# Editing a minibinder against excinuclease ABC subunit C

The target was excinuclease ABC subunit C from Cyanophyceae, a DNA repair protein, of which the sequence used may represent a single domain.

Target sequence: MSESIEREAEVILHTLASTSFQDCIALSKEFRELPMTAGIYAVKHRTLGILYIGKTRTLRDRFRGGHKALLWAFIEELKATDIRIAFYPLDFVQWRQLSLELERLIIQAVNPPYNVKIPARD

Starting minibinder, 81 residues: DKYFDQLDYLKKNPEKYTADELIKKAAKIIKAAMKDFEQKGDPKDEKNEEKEFQRLYSDFLDLLEILEKKKEYEKKKKENQ

A model of the two together, with the target as the first chain:
């Protein structure tokens, strides 16, 4: 079980990290390109890499409802066009049973700069 | 509220600024607002802080949309020159 979840976390991390910047979801008012599914996500910068890792029950609503990582990137004068979102959808079982531990393992492996500055709220 | 008035002015007068100027002015206002909300925030009243943050975030998203439109128009203007 623990080795299986670590391998699953590695697969998710690889997906988040290796998704090319142009394939990541651009910032918009409605975030319509994000699905309504649960998932683990990364706020990525074109050249700085992953700025923030989180999990949510509903990917689109997480970013429509307000995400401090996007404001912090803007305040640090990173260009909004250099910030995009990568995600890995989770099904109901993964969300309910695994999401907390998957998120923890991935954050620990990446240590994104904004996760230290912004308390996780999911 | 002065922060929201300032952001509203930028949203209603985007033609007075280049895209770069708008970005810098908006970032300065948002940074000041977030600093004030965090310093003045009552830990017992996190719902009020969250609502002010959501309002600020909504203005931020509006400005992003405006900036995207300005960049498109600036690109077309250069292509026509």
């Amino acid at each position: 079980m623990s080795e299986s979840i670590e391998r699953e976390a590695e697969v998710i991390l690889h997906t988040l990290a290796s998704t090319s910047f142009q394939d990541c979801i651009a910032l918009s008012k409605e975030f319509r390109e994000l699905p309504m599914t649960a998932g683990i996500y990364a706020v990525k910068h074109r050249t700085l890499g992953i700025l923030y890792i989180g999990k949510t029950r509903t990917l689109r609503d997480r970013f429509r409802g307000g995400h401090k990582a996007l404001l912090w990137a803007f305040i640090e004068e990173l260009k909004a066009t250099d910030i995009r979102i990568a995600f890995y959808p989770l099904d109901f079982v993964q969300w309910r049973q695994l999401s907390l531990e998957l998120e923890r393992l991935i954050i620990q492996a990446v240590n994104p700069p904004y996760n230290v500055k912004i308390p996780a709220r999911d | 509220d002065k922060y929201f008035d300032q952001l509203d002015y930028l949203k209603k007068n985007p033609e007075k600024y280049t895209a770069d100027e708008l970005i810098k002015k908006a970032a300065k206002i948002i940074k000041a607002a977030m600093k004030d909300f965090e310093q003045k925030g009552d830990p017992k009243d996190e719902k009020n802080e969250e609502k002010e943050f959501q309002r600020l975030y909504s203005d931020f998203l509006d400005l992003l949309e405006i900036l995207e439109k300005k960049k498109e128009y600036e690109k077309k203007k250069k292509e026509n020159q």

The site centred on a largely helical stretch of the target, where Gly66, His67 and Lys68 led into the hydrophobic Leu70, Leu71, Phe74 and Ile75. The binder faced it with its second and third helices. Each design was made from, and compared with, the current lead, meaning the best design up to that point. All structures, gains, losses and neutral results described here were computed, not measured.

## K31E and D62S

Binder Lys31 rested against target Ile75, and binder Asp62 formed a salt bridge with target Lys29. With K31E and D62S, predicted affinity fell. The binder could not be placed reliably; removal of the salt bridge may have contributed, but the edits were not tested separately.

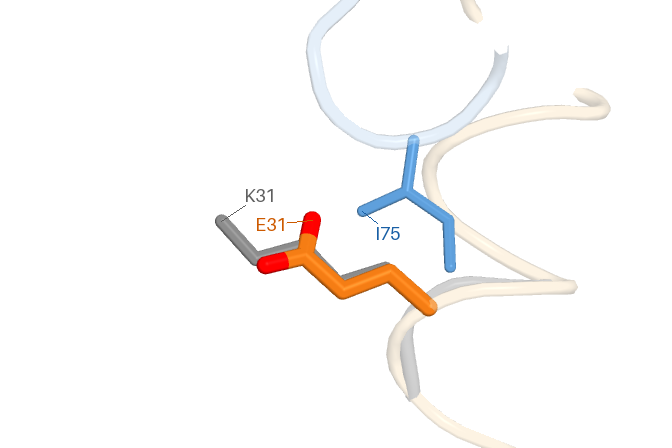
K31E overlaid on the earlier pose near target Ile75, with the old side chain gray, the new one orange and the target blue. Each close-up shows one of several predicted models, with close polar atoms joined by dashes; some don't hold up in repeat predictions, and the text doesn't count them.

## A27N and D62E

A27N replaced an alanine touching target Phe74, while D62E lengthened the acid paired with target Lys29. This design was expected to be a weaker binder. No dependable pose emerged, leaving the cause unclear, and the starting design remained the current lead.

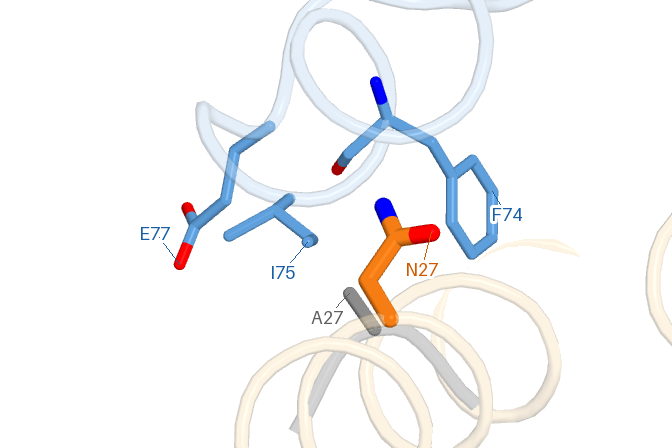
A27N overlaid on the earlier pose, with target Phe74, Ile75 and Glu77.

## A26M and Y57W

Binder Ala26 touched target Phe74. Binder Tyr57 lay against target Gly66, His67 and Leu71 and hydrogen-bonded to the target backbone at Phe63. With A26M and Y57W, computed binding went up sharply, and this design became the current lead.

Met26 kept the contact with target Phe74, while Trp57 covered target Gly66, Leu70 and Leu71 without the hydrogen bond. Neighbouring contacts shifted: binder Ile30 and Leu56 reached target Leu71, for example, and binder Leu61 left target Lys29. The larger side chains probably fitted the hydrophobic surface more fully, although this design alone could not divide the credit.

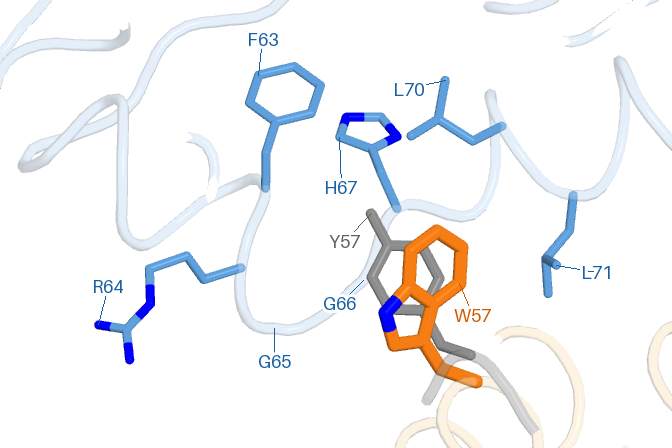
Y57W with target residues including Phe63, Gly66, His67, Leu70 and Leu71.

## F60V

F60V shortened a residue in binder helix 3 that lay across target Leu71 and Phe74. Predicted affinity fell steeply, and the binder's position became uncertain. Valine was probably too short to span the two target side chains.

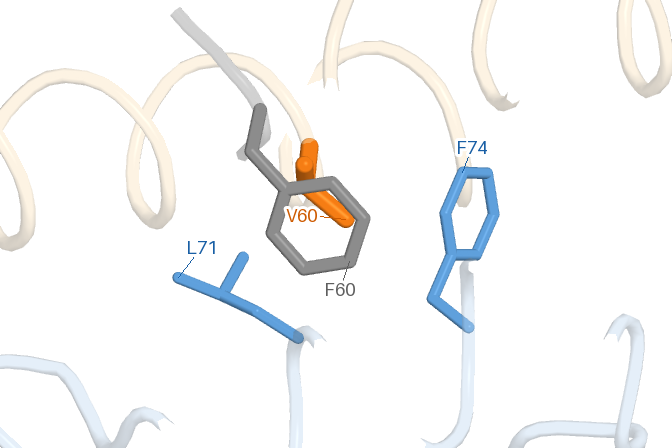
F60V with target Leu71 and Phe74.

## F60L

F60L put leucine in place of the same ring contacting target Leu71 and Phe74. The design was much less likely to bind, by the model. Leu60 reached only target Phe74, and binder Phe53 lost target Gly66 and His67. Together with the valine result, this suggested that hydrophobicity was insufficient without the reach and flat face of the ring.

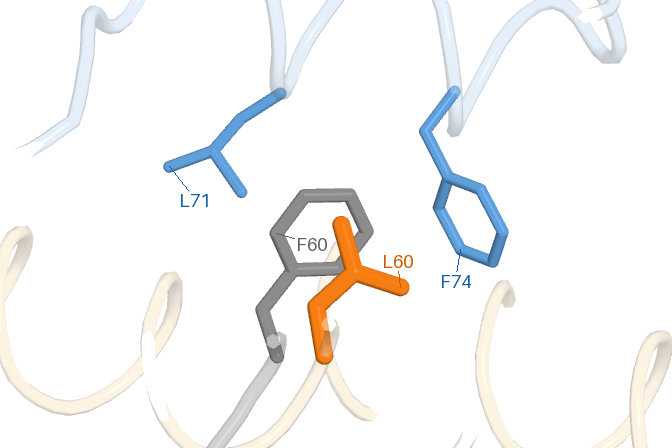
F60L beside target Leu71 and Phe74.

## A27R

A27R introduced a long, positive side chain into binder helix 2, where alanine had touched only target Phe74. Predicted affinity rose, and the edit was carried forward. Arg27 lay against target Phe74, hydrogen-bonded to its backbone and formed a salt bridge with target Glu77. Binder Ile23 also gained contact with that ring. Arginine probably suited the edge of the hydrophobic patch because its carbon chain could pack while its charged tip reached polar partners.

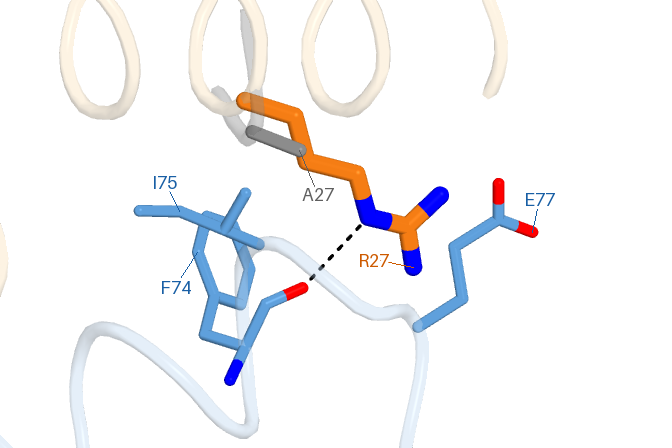
A27R with target Phe74, Ile75 and Glu77.

## I23V and R27Y

I23V trimmed a residue touching target Phe74, and R27Y replaced the arginine engaging target Phe74 and Glu77. The result was expected to be a far weaker binder and had no trustworthy pose. Tyrosine's inability to form the salt bridge was a plausible cause, though the shorter Val23 may have shared responsibility.

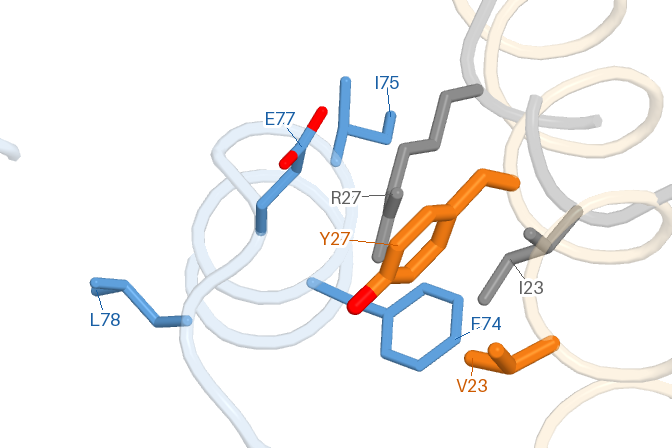
R27Y and I23V with target Phe74, Ile75, Glu77 and Leu78.

## E49Q and W57Y

E49Q neutralized a binder residue with no persistent target contact, and W57Y restored tyrosine where tryptophan covered target Gly66, Leu70 and Leu71. Computed binding went down. Gln49 remained unengaged, Tyr57 touched the same residues as tryptophan had, and binder Leu61 and Asp62 regained target Lys29. The smaller ring may have buried less surface, although an effect of E49Q could not be excluded.

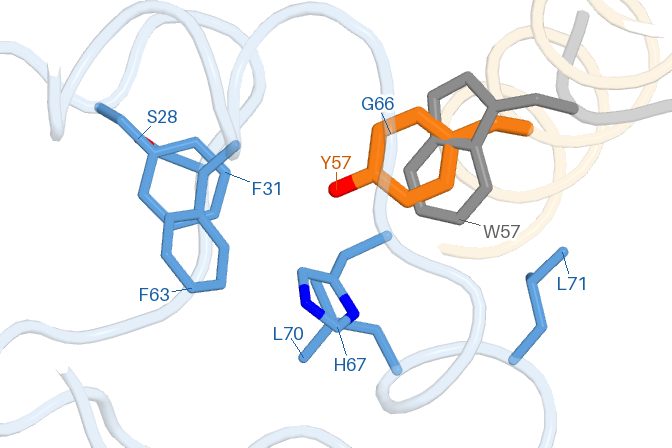
W57Y with target residues including Gly66, His67, Leu70 and Leu71.

## Q54E

Q54E added a negative charge where binder Gln54 grazed target Gly65. Predicted affinity was about the same, and the edit was not kept. Glu54 made no lasting contact, suggesting that the glancing one had contributed little.

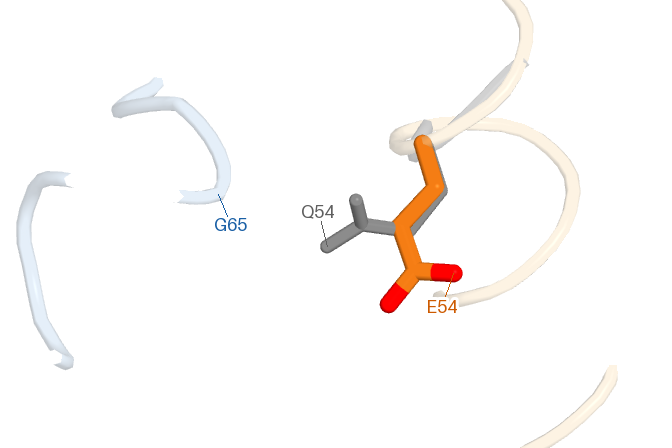
Q54E near target Gly65.

## E38D

E38D shortened a binder acid in marginal contact with target Trp72 and Lys117. Computed binding held roughly steady, so the current lead stayed. Asp38 brushed target Lys117 and Pro119, and binder Lys35 met target Trp72. Preserving the charge at a loosely engaged position probably disturbed little.

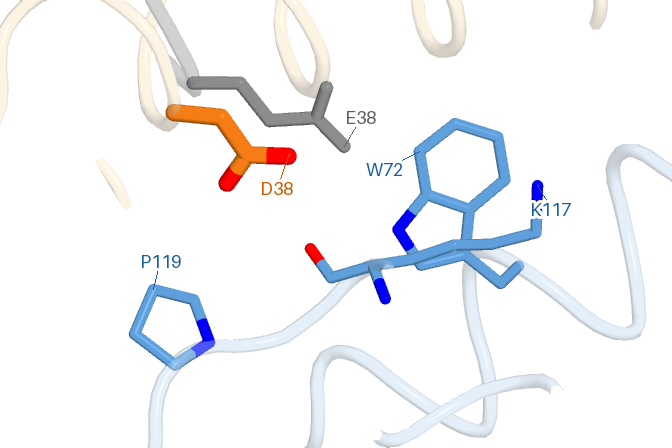
E38D with target Trp72, Lys117 and Pro119.

## M26E

M26E exchanged the methionine against target Phe74 for an acid of similar length. The design was less likely to bind, by the model. Glu26 still touched that ring, and binder Trp57 added contacts with target Phe31, His67 and the Phe63 backbone. The cost of drawing a charge out of water and against a nonpolar surface may have outweighed these additions.

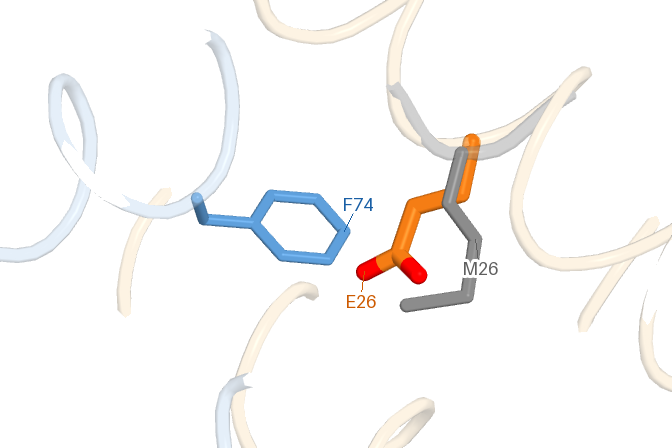
M26E beside target Phe74, with the old binder overlaid on the new pose.

## E38I and F53W

Binder Glu38 lay at the fringe of target Trp72 and Lys117, while binder Phe53 nestled against target Gly66, His67, Lys68 and Leu71. With E38I and F53W, predicted affinity fell greatly. Ile38 settled against target Trp72, and Trp53 kept the old ring's partners except Gly66. Tryptophan may have been too bulky to sit close to the glycine, but removing the acid could also have mattered.

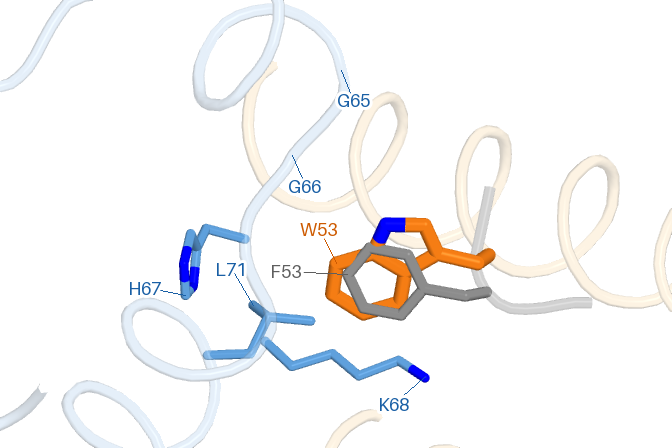
F53W with target Gly65, Gly66, His67, Lys68 and Leu71.

## G41R and E49Y

G41R in a binder loop and E49Y in helix 3 altered two residues without stable target contacts. The design was expected to be a stronger binder and became the current lead.

Tyr49 only skimmed target Lys68, and Arg41 sat near that same lysine, a normally unfavorable pairing of like charges. These contacts did not explain the gain. However, binder Glu38 now formed a salt bridge with target Lys68, so the benefit may have been indirect. Neither edit was tested alone.

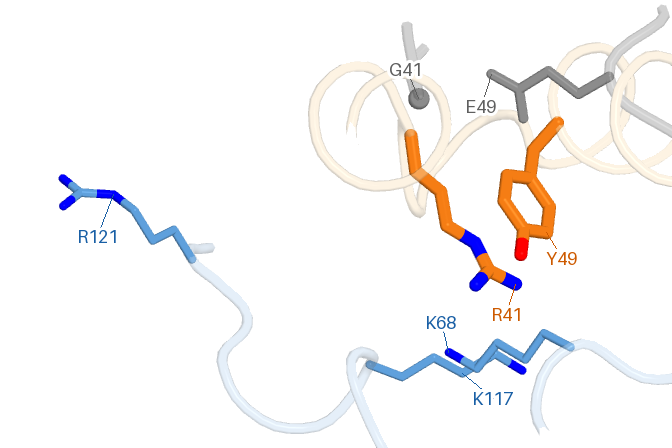
G41R and E49Y with target Lys68, Lys117 and Arg121.

## I30F and Q54K

In the current lead, Ile30 touched target Leu71, Phe74 and Ile75, and Gln54 hydrogen-bonded to the backbone of target Gly65. I30F and Q54K left predicted affinity essentially unchanged and were not retained. Phe30 lost target Phe74, and Lys54 only grazed target Gly65. Binder Met34 gained target Ile75 as binder Phe53 lost target Leu71, suggesting a repacking with little net effect.

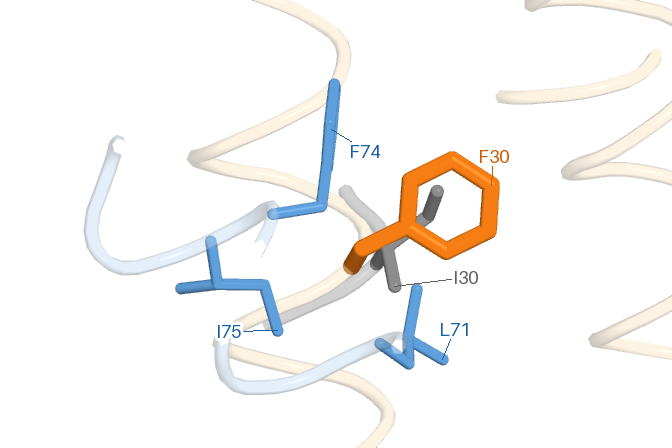
I30F with target Leu71, Phe74 and Ile75.

## I23S and M26A

I23S and M26A shrank two binder side chains resting on target Phe74. Computed binding went down. Ala26 still touched the ring, but Ser23 scarcely did. Binder Ile30 and Leu56 lost target Leu71, and binder Met34 lost target Lys68. New polar contacts, including a salt bridge from binder Glu46 to target Arg121, apparently did not compensate for the looser packing.

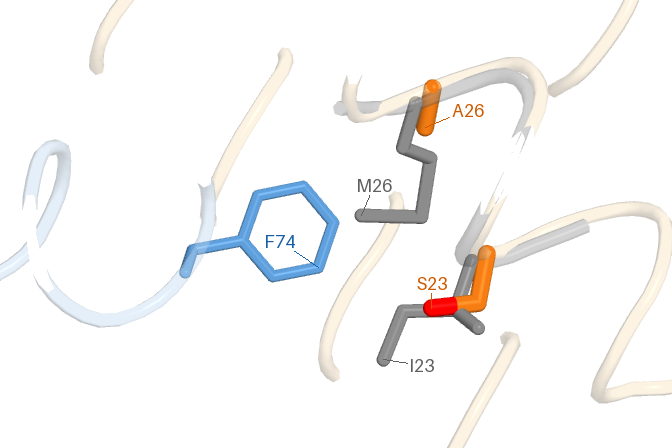
M26A and I23S beside target Phe74, with the old binder overlaid on the new pose.

## E38D and F53L

E38D shortened the acid now paired with target Lys68, and F53L replaced the ring against target Gly66, His67, Lys68 and Leu71. The design was far less likely to bind, by the model. Asp38 kept its salt bridge, but Leu53 reached only target Lys68. Other losses included the salt bridge between binder Arg27 and target Glu77. F53L was the likelier cause, since E38D alone had been neutral, albeit in an earlier lead.

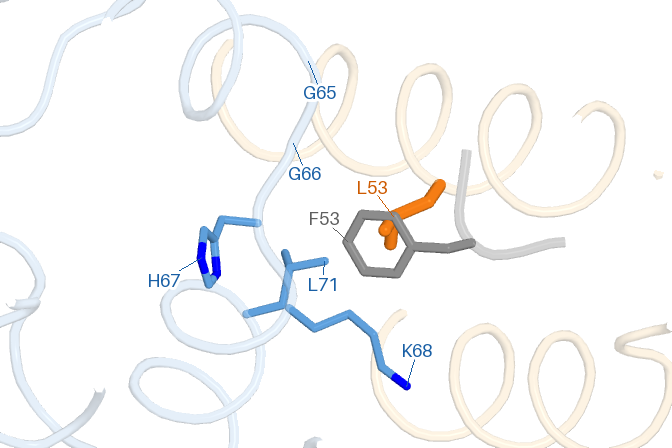
F53L with target Gly65, Gly66, His67, Lys68 and Leu71.

## K71E

K71E reversed the charge of binder Lys71, a helix 3 residue with no sustained target contact. Predicted affinity fell sharply. Glu71 also lay away from the target, while binder Gln54 lost its hydrogen bond to target Gly65 and binder Tyr49 gained one to target Lys68. These shifts did not explain so large a drop; an effect on the binder's own fold or overall charge was possible.

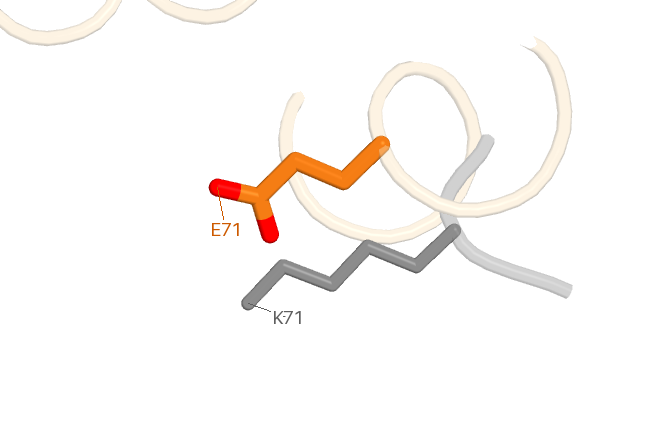
K71E, with no target residue near enough to be drawn.

## D1N and Q39E

D1N removed a negative charge at the binder's N-terminus and Q39E added one in helix 2, at positions that did not consistently touch the target. The design was expected to be a weaker binder. Neither new residue engaged the target, but binder Arg27 lost its salt bridge with target Glu77, and binder Tyr49 gained a hydrogen bond to target Lys68. The lost salt bridge may have mattered, though its link to the edits was unclear.

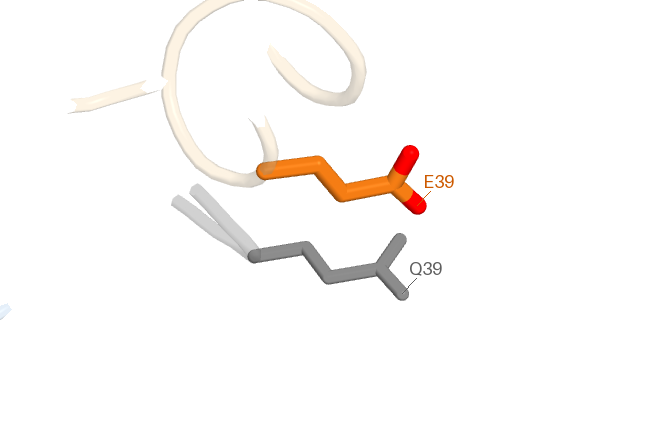
Q39E, with no target residue within drawing range.

## The final design: A26M, A27R, G41R, E49Y and Y57W

The best design overall carried these five edits and was expected to be a far stronger binder than the starting design, with a confidently predicted interface.

Final sequence: DKYFDQLDYLKKNPEKYTADELIKKMRKIIKAAMKDFEQKRDPKDEKNYEKEFQRLWSDFLDLLEILEKKKEYEKKKKENQ

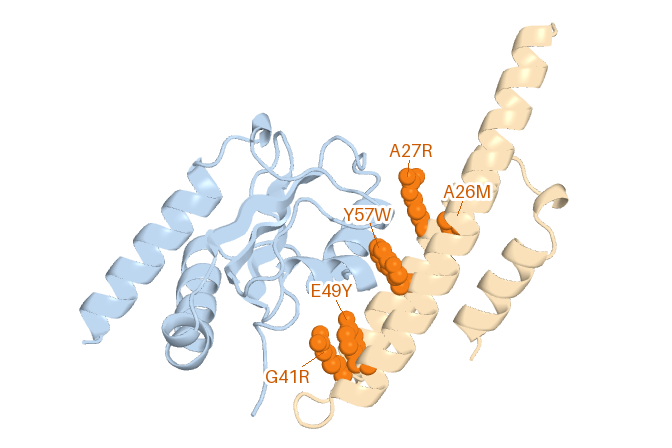
The final complex, with the target pale blue, the binder pale orange and side chains that differ from the start as orange spheres.

## What the predictions favored

The predictions favored broad hydrophobic coverage of target Leu71, Phe74 and Ile75. Binder Ile23, Met26, Ile30 and Phe60 surrounded target Phe74, while binder Ile30, Met34, Phe53, Leu56, Trp57 and Phe60 enclosed target Leu71. Binder Lys31 lay over target Trp72 and Ile75. The clearest preferences were for phenylalanine at binder position 60 and methionine over an acid at 26. Paired edits also pointed to phenylalanine at 53, tryptophan at 57 and isoleucine at 23, whereas positions 30 and 54 appeared more tolerant.

At the rim, the predictions favored arginine at binder position 27, reaching target Glu77 and the Phe74 backbone. They also favored binder Arg41 and Tyr49 together, accompanied by an acid at binder position 38 paired with target Lys68.

They disfavored shrinking the side chains over the hydrophobic patch, placing an acid against target Phe74 and, less certainly, enlarging binder Phe53. Charge edits outside the interface, especially K71E, also lowered predicted affinity, so a lack of target contact did not make a position safe to change.